Designing a minibinder against a YbjN domain-containing protein

The target is a YbjN domain-containing protein from Phnomibacter.

Target sequence: MKYIFYILLLLLPASMQAQTKTETAKPGKLSSLIGKTGYEFTKTDGDIYVTKVEGKHNKEIYLIATESEGMVVLFSIVQEKAGATISVQQMKQLMKLALDLDRIKVGLDDEDETLMVRVDFSSRTLDAQELTEGLDQIGVAADEAYAIIQKK

Starting binder sequence: MKTKFEILIAILDLAQKLAKKYKETGGSPDFMSDEDRQRRDDLLEEAEKLGNSSQASALLRFFLRRIMRRR

The two are predicted to dock like this:
Amino acid sequence: MKYIFYILLLLLPASMQAQTKTETAKPGKLSSLIGKTGYEFTKTDGDIYVTKVEGKHNKEIYLIATESEGMVVLFSIVQEKAGATISVQQMKQLMKLALDLDRIKVGLDDEDETLMVRVDFSSRTLDAQELTEGLDQIGVAADEAYAIIQKK
Amino acid sequence: MKTKFEILIAILDLAQKLAKKYKETGGSPDFMSDEDRQRRDDLLEEAEKLGNSSQASALLRFFLRRIMRRR
């Protein structure tokens, strides 16, 4: 079972190195598209893009875009450790919101229950229109989730 | 220190540096130097003074967790 893969790995070091290097160099998709979205992003020293938008309820919504391992991820942190303080009614409203959204996931992080909204795209198929729509949708979702957790 | 936005950028720059170090050390749990920890603590303290420590802390953990563990 592993014997052919094992032998091929040992016998094709240059091919494996080239493929590894190709994957390391592939994150050009987000950088090539982000300037076409109409958002003014600040890029970190790496490949993380950040912008601030204002929603109806939250004046400081940060939209984060990053690319790694063939995926572009857009997300926004709504509230750190929100799971410790939100009510059952708020949780139901967040679940209804998540079902109502076209592509955006709403959820609590499994480590500390930070509330965030997120969408993942394949880098290979992503284009500027879909990226722009995803950013618009993350901004709306983050604002609506914020409004839900601000209500008692 | 600067604005809330500039602190978040600095936090994200730190997270990317640490992700690179984690990969370069082969996933060693001791990848952060004392200098790295001090930088983190200073940035989070500045974020607390500006009122965005929750955002800053969550972003740092999100990127570090994403690199250090499978999803």

The structures and binding effects described here are all computed, not measured.

The first variant carries the binder mutation D13→W, and the predicted effect is negative. In the binder's first helix, D13 lies against the target loop residues T44 and D45 and hydrogen-bonds to the backbone of D45. Tryptophan removes the awkward pairing of negative charges, but also gives up the hydrogen bond and the T44 contact, which probably matter more. The starting design remains the parent sequence, the best so far, on which each variant is built and against which it is judged.

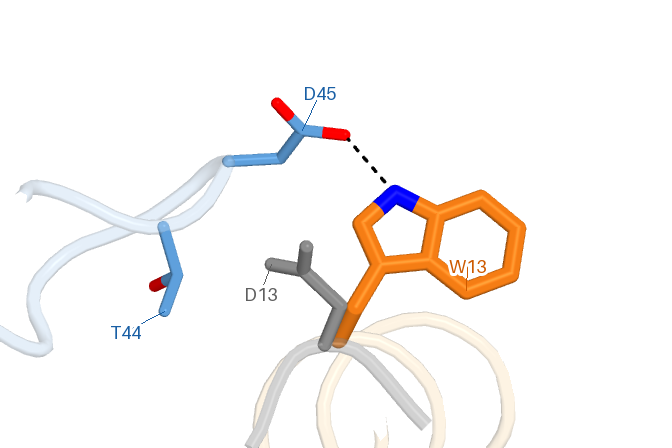
D13→W beside target T44 and D45, with the old side chain in gray, the new one in orange and target residues in blue. Each close-up shows one of several predicted models, with close polar atoms joined by dashes; a bond that most other predictions lack is treated as absent in the text.

With F63→Y, in the third helix, predicted affinity is lower. F63 rests on the target strand residues I48, I64, T66 and F75, whereas tyrosine reaches only I48. A hydroxyl is probably hard to accommodate on this largely nonpolar patch. The parent sequence is unchanged, despite a new salt bridge from binder R69 to target D110.

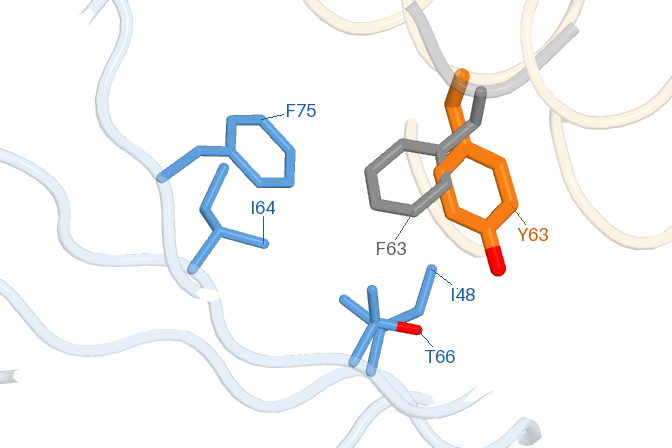
F63→Y with target I48, I64, T66 and F75.

The same substitution next door, F62→Y, is predicted to be beneficial. Either ring sits against target F75 and M116, so here the hydroxyl fits without disturbing the packing. The R69 salt bridge appears again, but it also formed in the previous variant, and the contacts do not clearly explain the gain. Y62 enters the parent sequence.

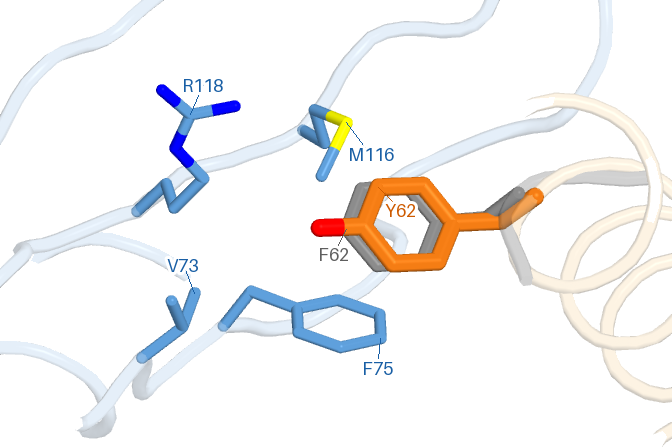
F62→Y with target V73, F75, M116 and R118.

Q16→F/S54→K/Q55→V is predicted to weaken binding. Each original side chain makes hydrogen bonds to the target: Q16 to T44 and the G46 backbone, S54 to E80, and Q55 to the I77 backbone. The replacements lose them all. F16 leans on the loop instead of I48, K54 contacts E80 without forming a salt bridge, and V55 only grazes I77. Binder S57 also lets go of E80. Lost polar anchoring is a plausible cause, though no single mutation can be blamed, and none is kept.

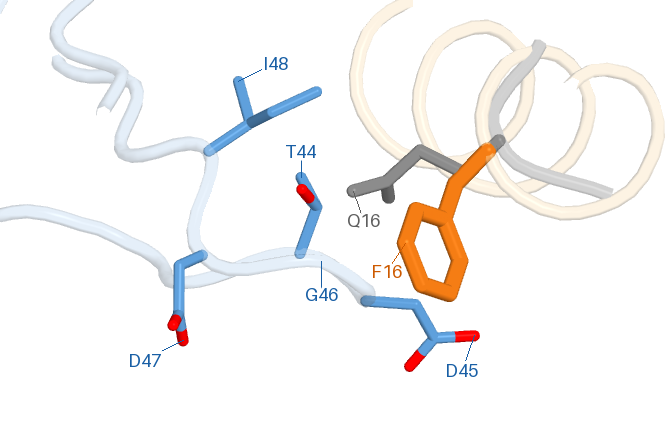
Q16→F with the target segment from T44 to I48.

For L12→F/S54→T/A58→L, the predicted effect is strongly negative. In the parent sequence, L12 touches target T44 and I48, S54 bonds to E80, and A58 sits against I77. The variant cannot be placed reliably on the target, so its contacts are unknown. Every replacement is larger, which suggests crowding, and the set is dropped.

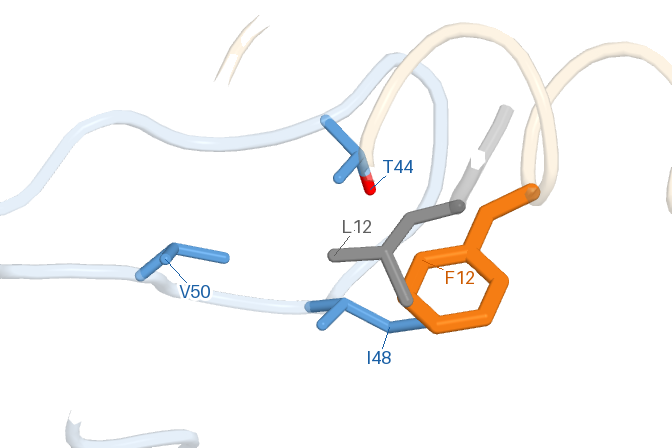
L12→F near target T44, I48 and V50, with the variant superimposed on the earlier design's pose.

Predicted affinity is much lower with K4→N/R71→H. K4 lies along target E60 and forms a salt bridge with it, while the shorter, neutral asparagine offers only a hydrogen bond. Position 71, at the binder's tail, has no lasting target contact in either form. The lost charge pair is therefore the likelier cause, although it is not tested alone. Both mutations are discarded.

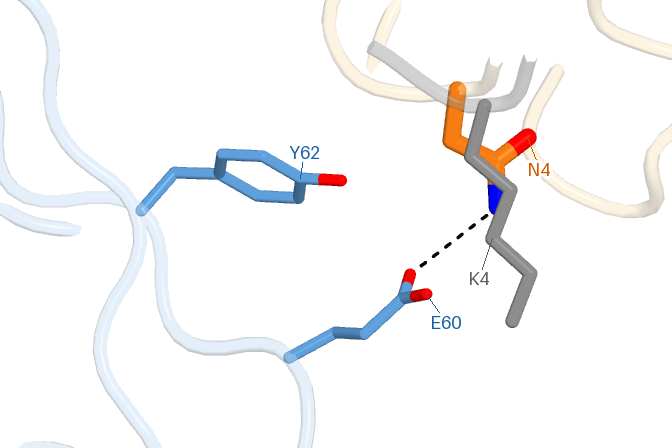
K4→N with target E60 and Y62.

D13→N is predicted to strengthen binding. Asparagine is nearly the same shape as aspartate and keeps both the packing against target D45 and the hydrogen bond to its backbone. It appears to relieve the charge repulsion without the sacrifice that tryptophan required. Binder F5 also gains contact with target K52, and binder R65 pairs with target E111. N13 is carried forward.

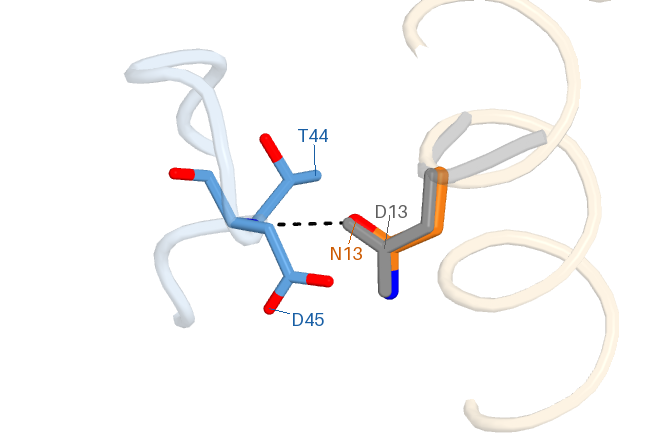
D13→N with target T44 and D45.

The next variant, N13→D/F63→L, is predicted to be strongly deleterious. It restores the negative charge beside target D45, already seen to be unfavorable. Meanwhile, leucine at 63 touches only target F75, leaving I48, I64 and T66. Repulsion and poorer hydrophobic coverage probably add together, and the parent sequence keeps N13 and F63.

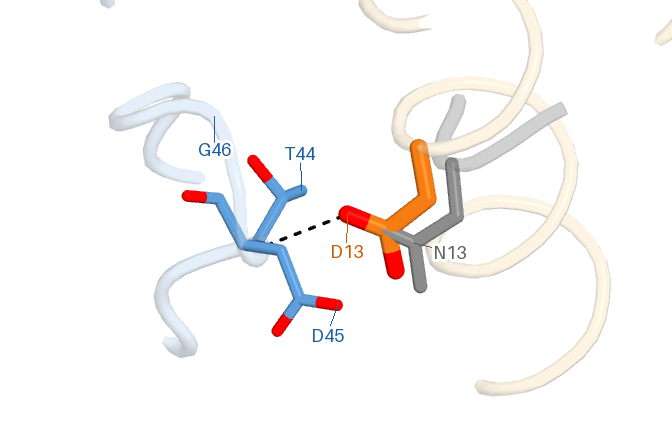
N13→D with target T44, D45 and G46.

F5→Y/A58→V is predicted to weaken binding greatly. Y5 retains most of the phenylalanine's packing and adds hydrogen bonds to target T42 and the V50 backbone. V58 keeps the alanine's neighbors, target I77 and E80, and also reaches T114. Binder S57 loses its bond to E80, perhaps through crowding, but the contacts do not account well for so large a drop. More contacts need not mean a better design, and neither mutation stays.

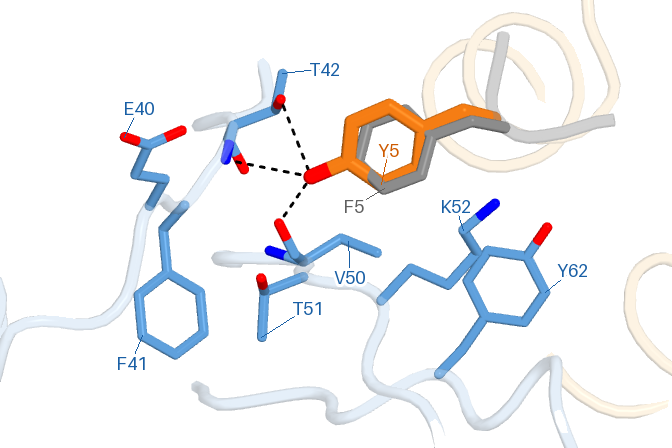
F5→Y among target T42, V50, T51, K52 and Y62.

The predicted effect of F5→S/F63→I/R65→H is negative. Serine gives up the ring's broad contact around target V50 and merely brushes target Y62. I63, like leucine before it, reaches only F75. H65 hydrogen-bonds to target E111 but lacks arginine's salt bridges to the acidic loop from D109 to E111. Any of these losses could contribute, and the variant is set aside.

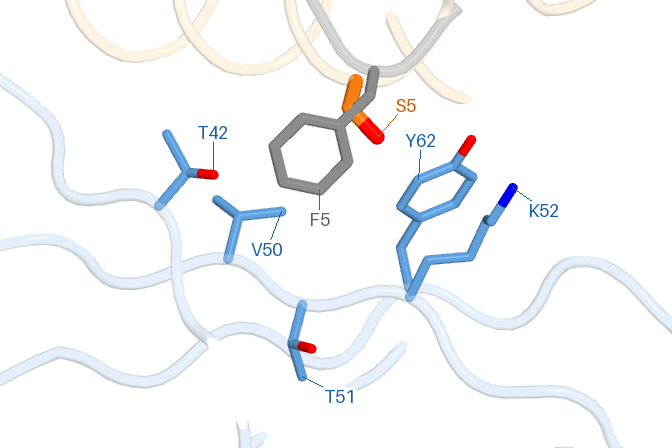
F5→S with target T42, V50, T51, K52 and Y62.

Y62→L in the binder lowers predicted affinity. Leucine still touches target M116, but trades F75 for I77. Since both phenylalanine and tyrosine reach target F75, an aromatic ring seems better suited to spanning this site than a branched aliphatic group. The tyrosine stays.

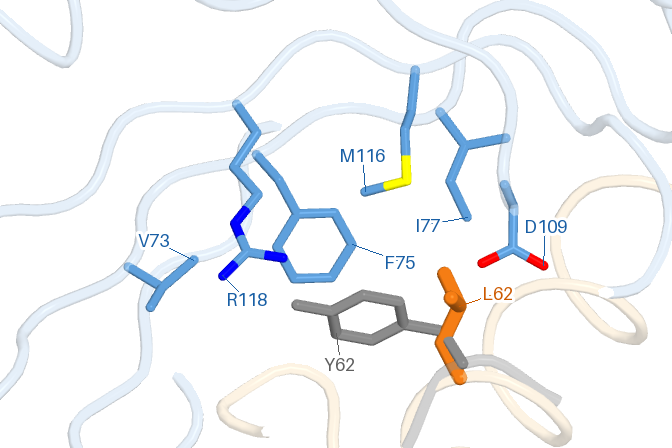
Binder Y62→L with target F75, I77, M116 and their neighbors.

Predicted affinity is higher for F5→I/L12→I/R37→F. I5 has a smaller footprint than phenylalanine, covering target V50 and T51, while I12 keeps leucine's contacts with T44 and I48. Position 37, in the second helix, stays clear of the target. Binder I9 now reaches target T44, though binder Q16 loses its hold on G46. Compact hydrophobic residues may seat the first helix better, but the credit cannot be divided. All three mutations join the parent sequence.

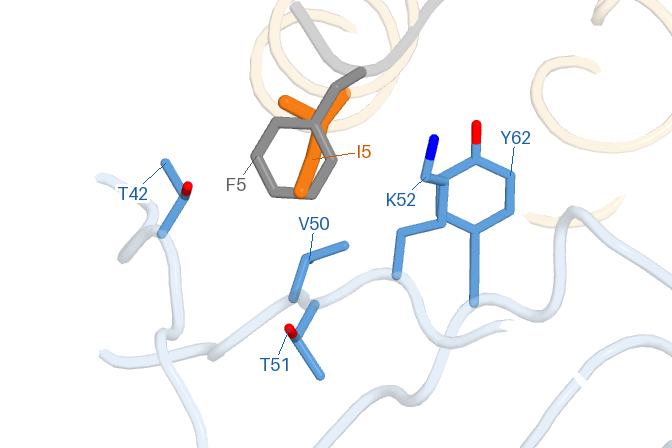
F5→I with target T42, V50, T51, K52 and Y62.

I5→V/I9→V/L60→Y has a positive predicted effect. V5 contacts target V50 and Y62, and V9 preserves isoleucine's contacts with T42, T44 and V50. Neither residue at position 60 makes a persistent target contact. Binder L8 now meets target V50, and binder N52 hydrogen-bonds to target Y62. Trimming the side chains may let the helix settle closer, although an indirect effect of Y60 is also possible. The whole set is adopted.

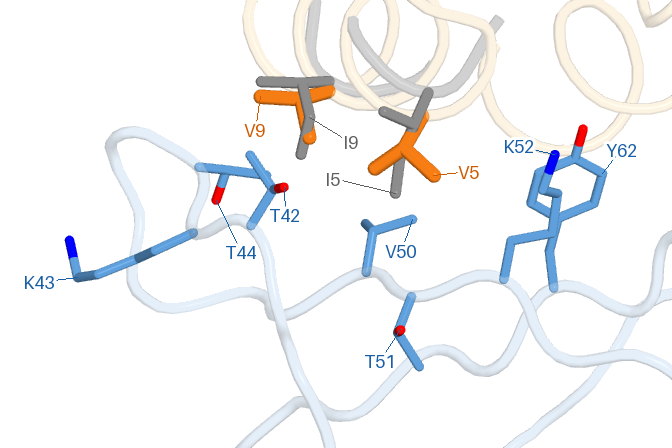
I5→V and I9→V with target T42, T44, V50, Y62 and nearby residues.

I12→S is predicted to be deleterious. Serine still touches target I48 but no longer T44. The neighboring N13 loses its packing and hydrogen bond at target D45, and binder N52 loses its bond to target Y62. A medium-sized hydrophobic residue at 12 thus seems to support the polar contacts around it, and I12 is retained.

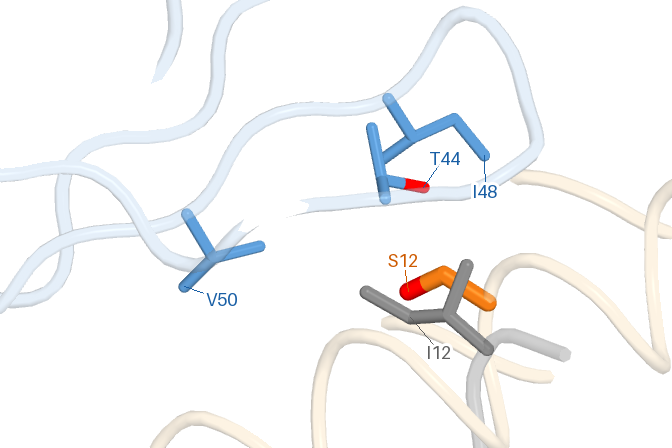
I12→S with target T44, I48 and V50.

With Q16→H/R61→K/F63→W, the predicted effect is negative. H16 loses glutamine's contact with target I48. K61 preserves the salt bridges to target E80 and D112, though not the packing against E80. W63 touches target I48, T66 and F75 but misses I64, as has every replacement for F63. The individual effects cannot be separated, and the parent sequence stands.

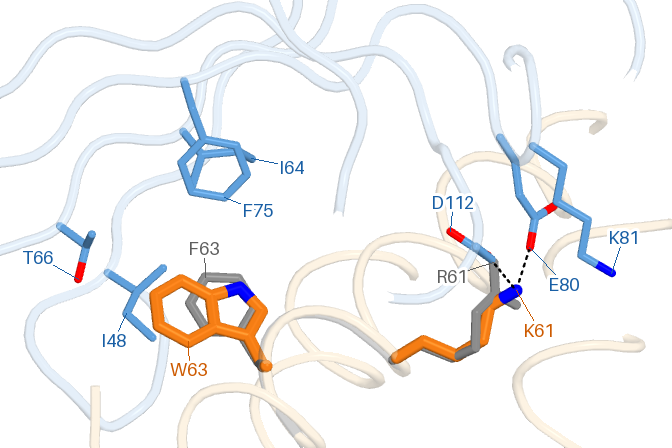
R61→K and F63→W with target I48, I64, T66, F75, E80, K81 and D112.

Q16→I/R70→Q is predicted to strengthen binding. By this stage Q16 has lost its original hydrogen bonds and simply rests on target I48, a role that suits a hydrophobic side chain. Isoleucine keeps that contact, which phenylalanine and histidine did not, and adds D45. Q70 just skims target S68 and E69, where arginine made no sustained contact. Binder F63 regains target T66, while binder R65 and R69 lose salt bridges to D112 and D110, respectively. Better packing plausibly outweighs those losses, and the pair is carried forward together.

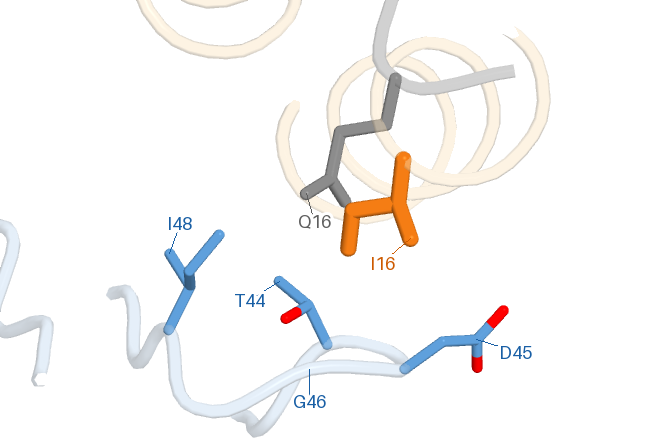
Q16→I with target T44, D45, G46 and I48.

For N13→T, predicted affinity is lower. Threonine is also neutral and polar, but it hardly reaches target T44 and D45 and makes no hydrogen bond to the D45 backbone. Binder I16 slips off D45 as well. Neutrality alone is apparently insufficient without asparagine's reach and geometry, so N13 remains.

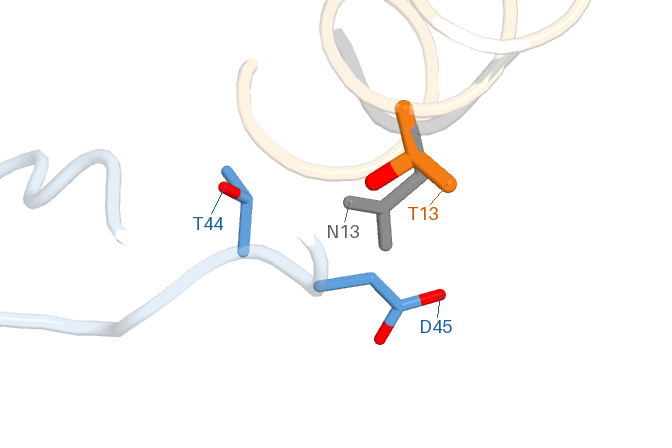
N13→T with target T44 and D45.

R61→L is predicted to be roughly neutral. Arginine forms salt bridges with target E80 and D112, but also sits near the positively charged K81. Leucine has no lasting contact with the target. The attraction and repulsion may largely cancel, a reminder that a salt bridge need not give a net benefit. The parent sequence keeps R61.

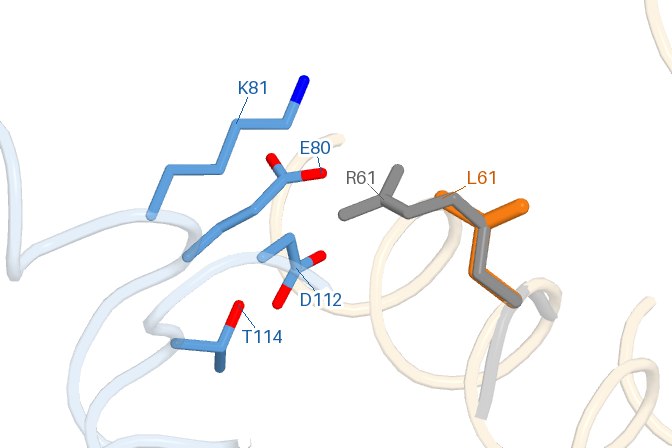
R61→L with target E80, K81, D112 and T114.

The best design overall is the one produced by Q16→I/R70→Q. It differs from the start by F5→V/I9→V/L12→I/D13→N/Q16→I/R37→F/L60→Y/F62→Y/R70→Q. Its predicted binding is far better, and its interface is modelled with confidence.

Final binder sequence: MKTKVEILVAIINLAIKLAKKYKETGGSPDFMSDEDFQRRDDLLEEAEKLGNSSQASALYRYFLRRIMRQR

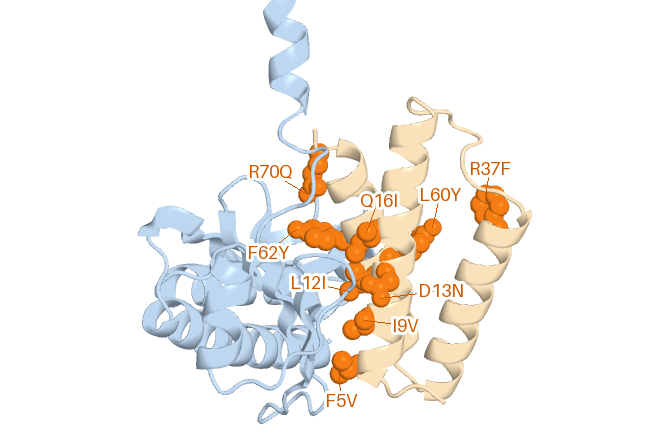
The final complex, with the target in pale blue, the binder in pale orange and side chains that differ from the start as orange spheres.

For this target, the predictions favor two helices laid against its strands, with polar contacts to the surrounding loops. On the binder's first helix, they favor compact hydrophobic residues at 5, 9, 12 and 16, covering target T42, T44, I48 and V50, although the gains here come from combined mutations. Position 13 does best with asparagine, which bonds to the target's D45 backbone without repelling its side chain. A positive charge at 4, opposite target E60, appears worth keeping.

On the binder's third helix, the predictions favor phenylalanine at 63, over target I48, I64, T66 and F75, and tyrosine at 62, against target F75 and M116. The best design also retains L59 in this hydrophobic patch, a small A58, hydrogen bonds from S54 and S57 to target E80 and from Q55 to the I77 backbone, and R65 facing the acidic loop. The charge at binder position 61 seems dispensable. The predictions argue against an acid or a bulky ring at 13, serine at 12, leucine at 62 and every replacement tried at 63. With less certainty, they also discourage aromatic rings at 12 and 16, tyrosine or serine at 5, and larger side chains at 54 and 58.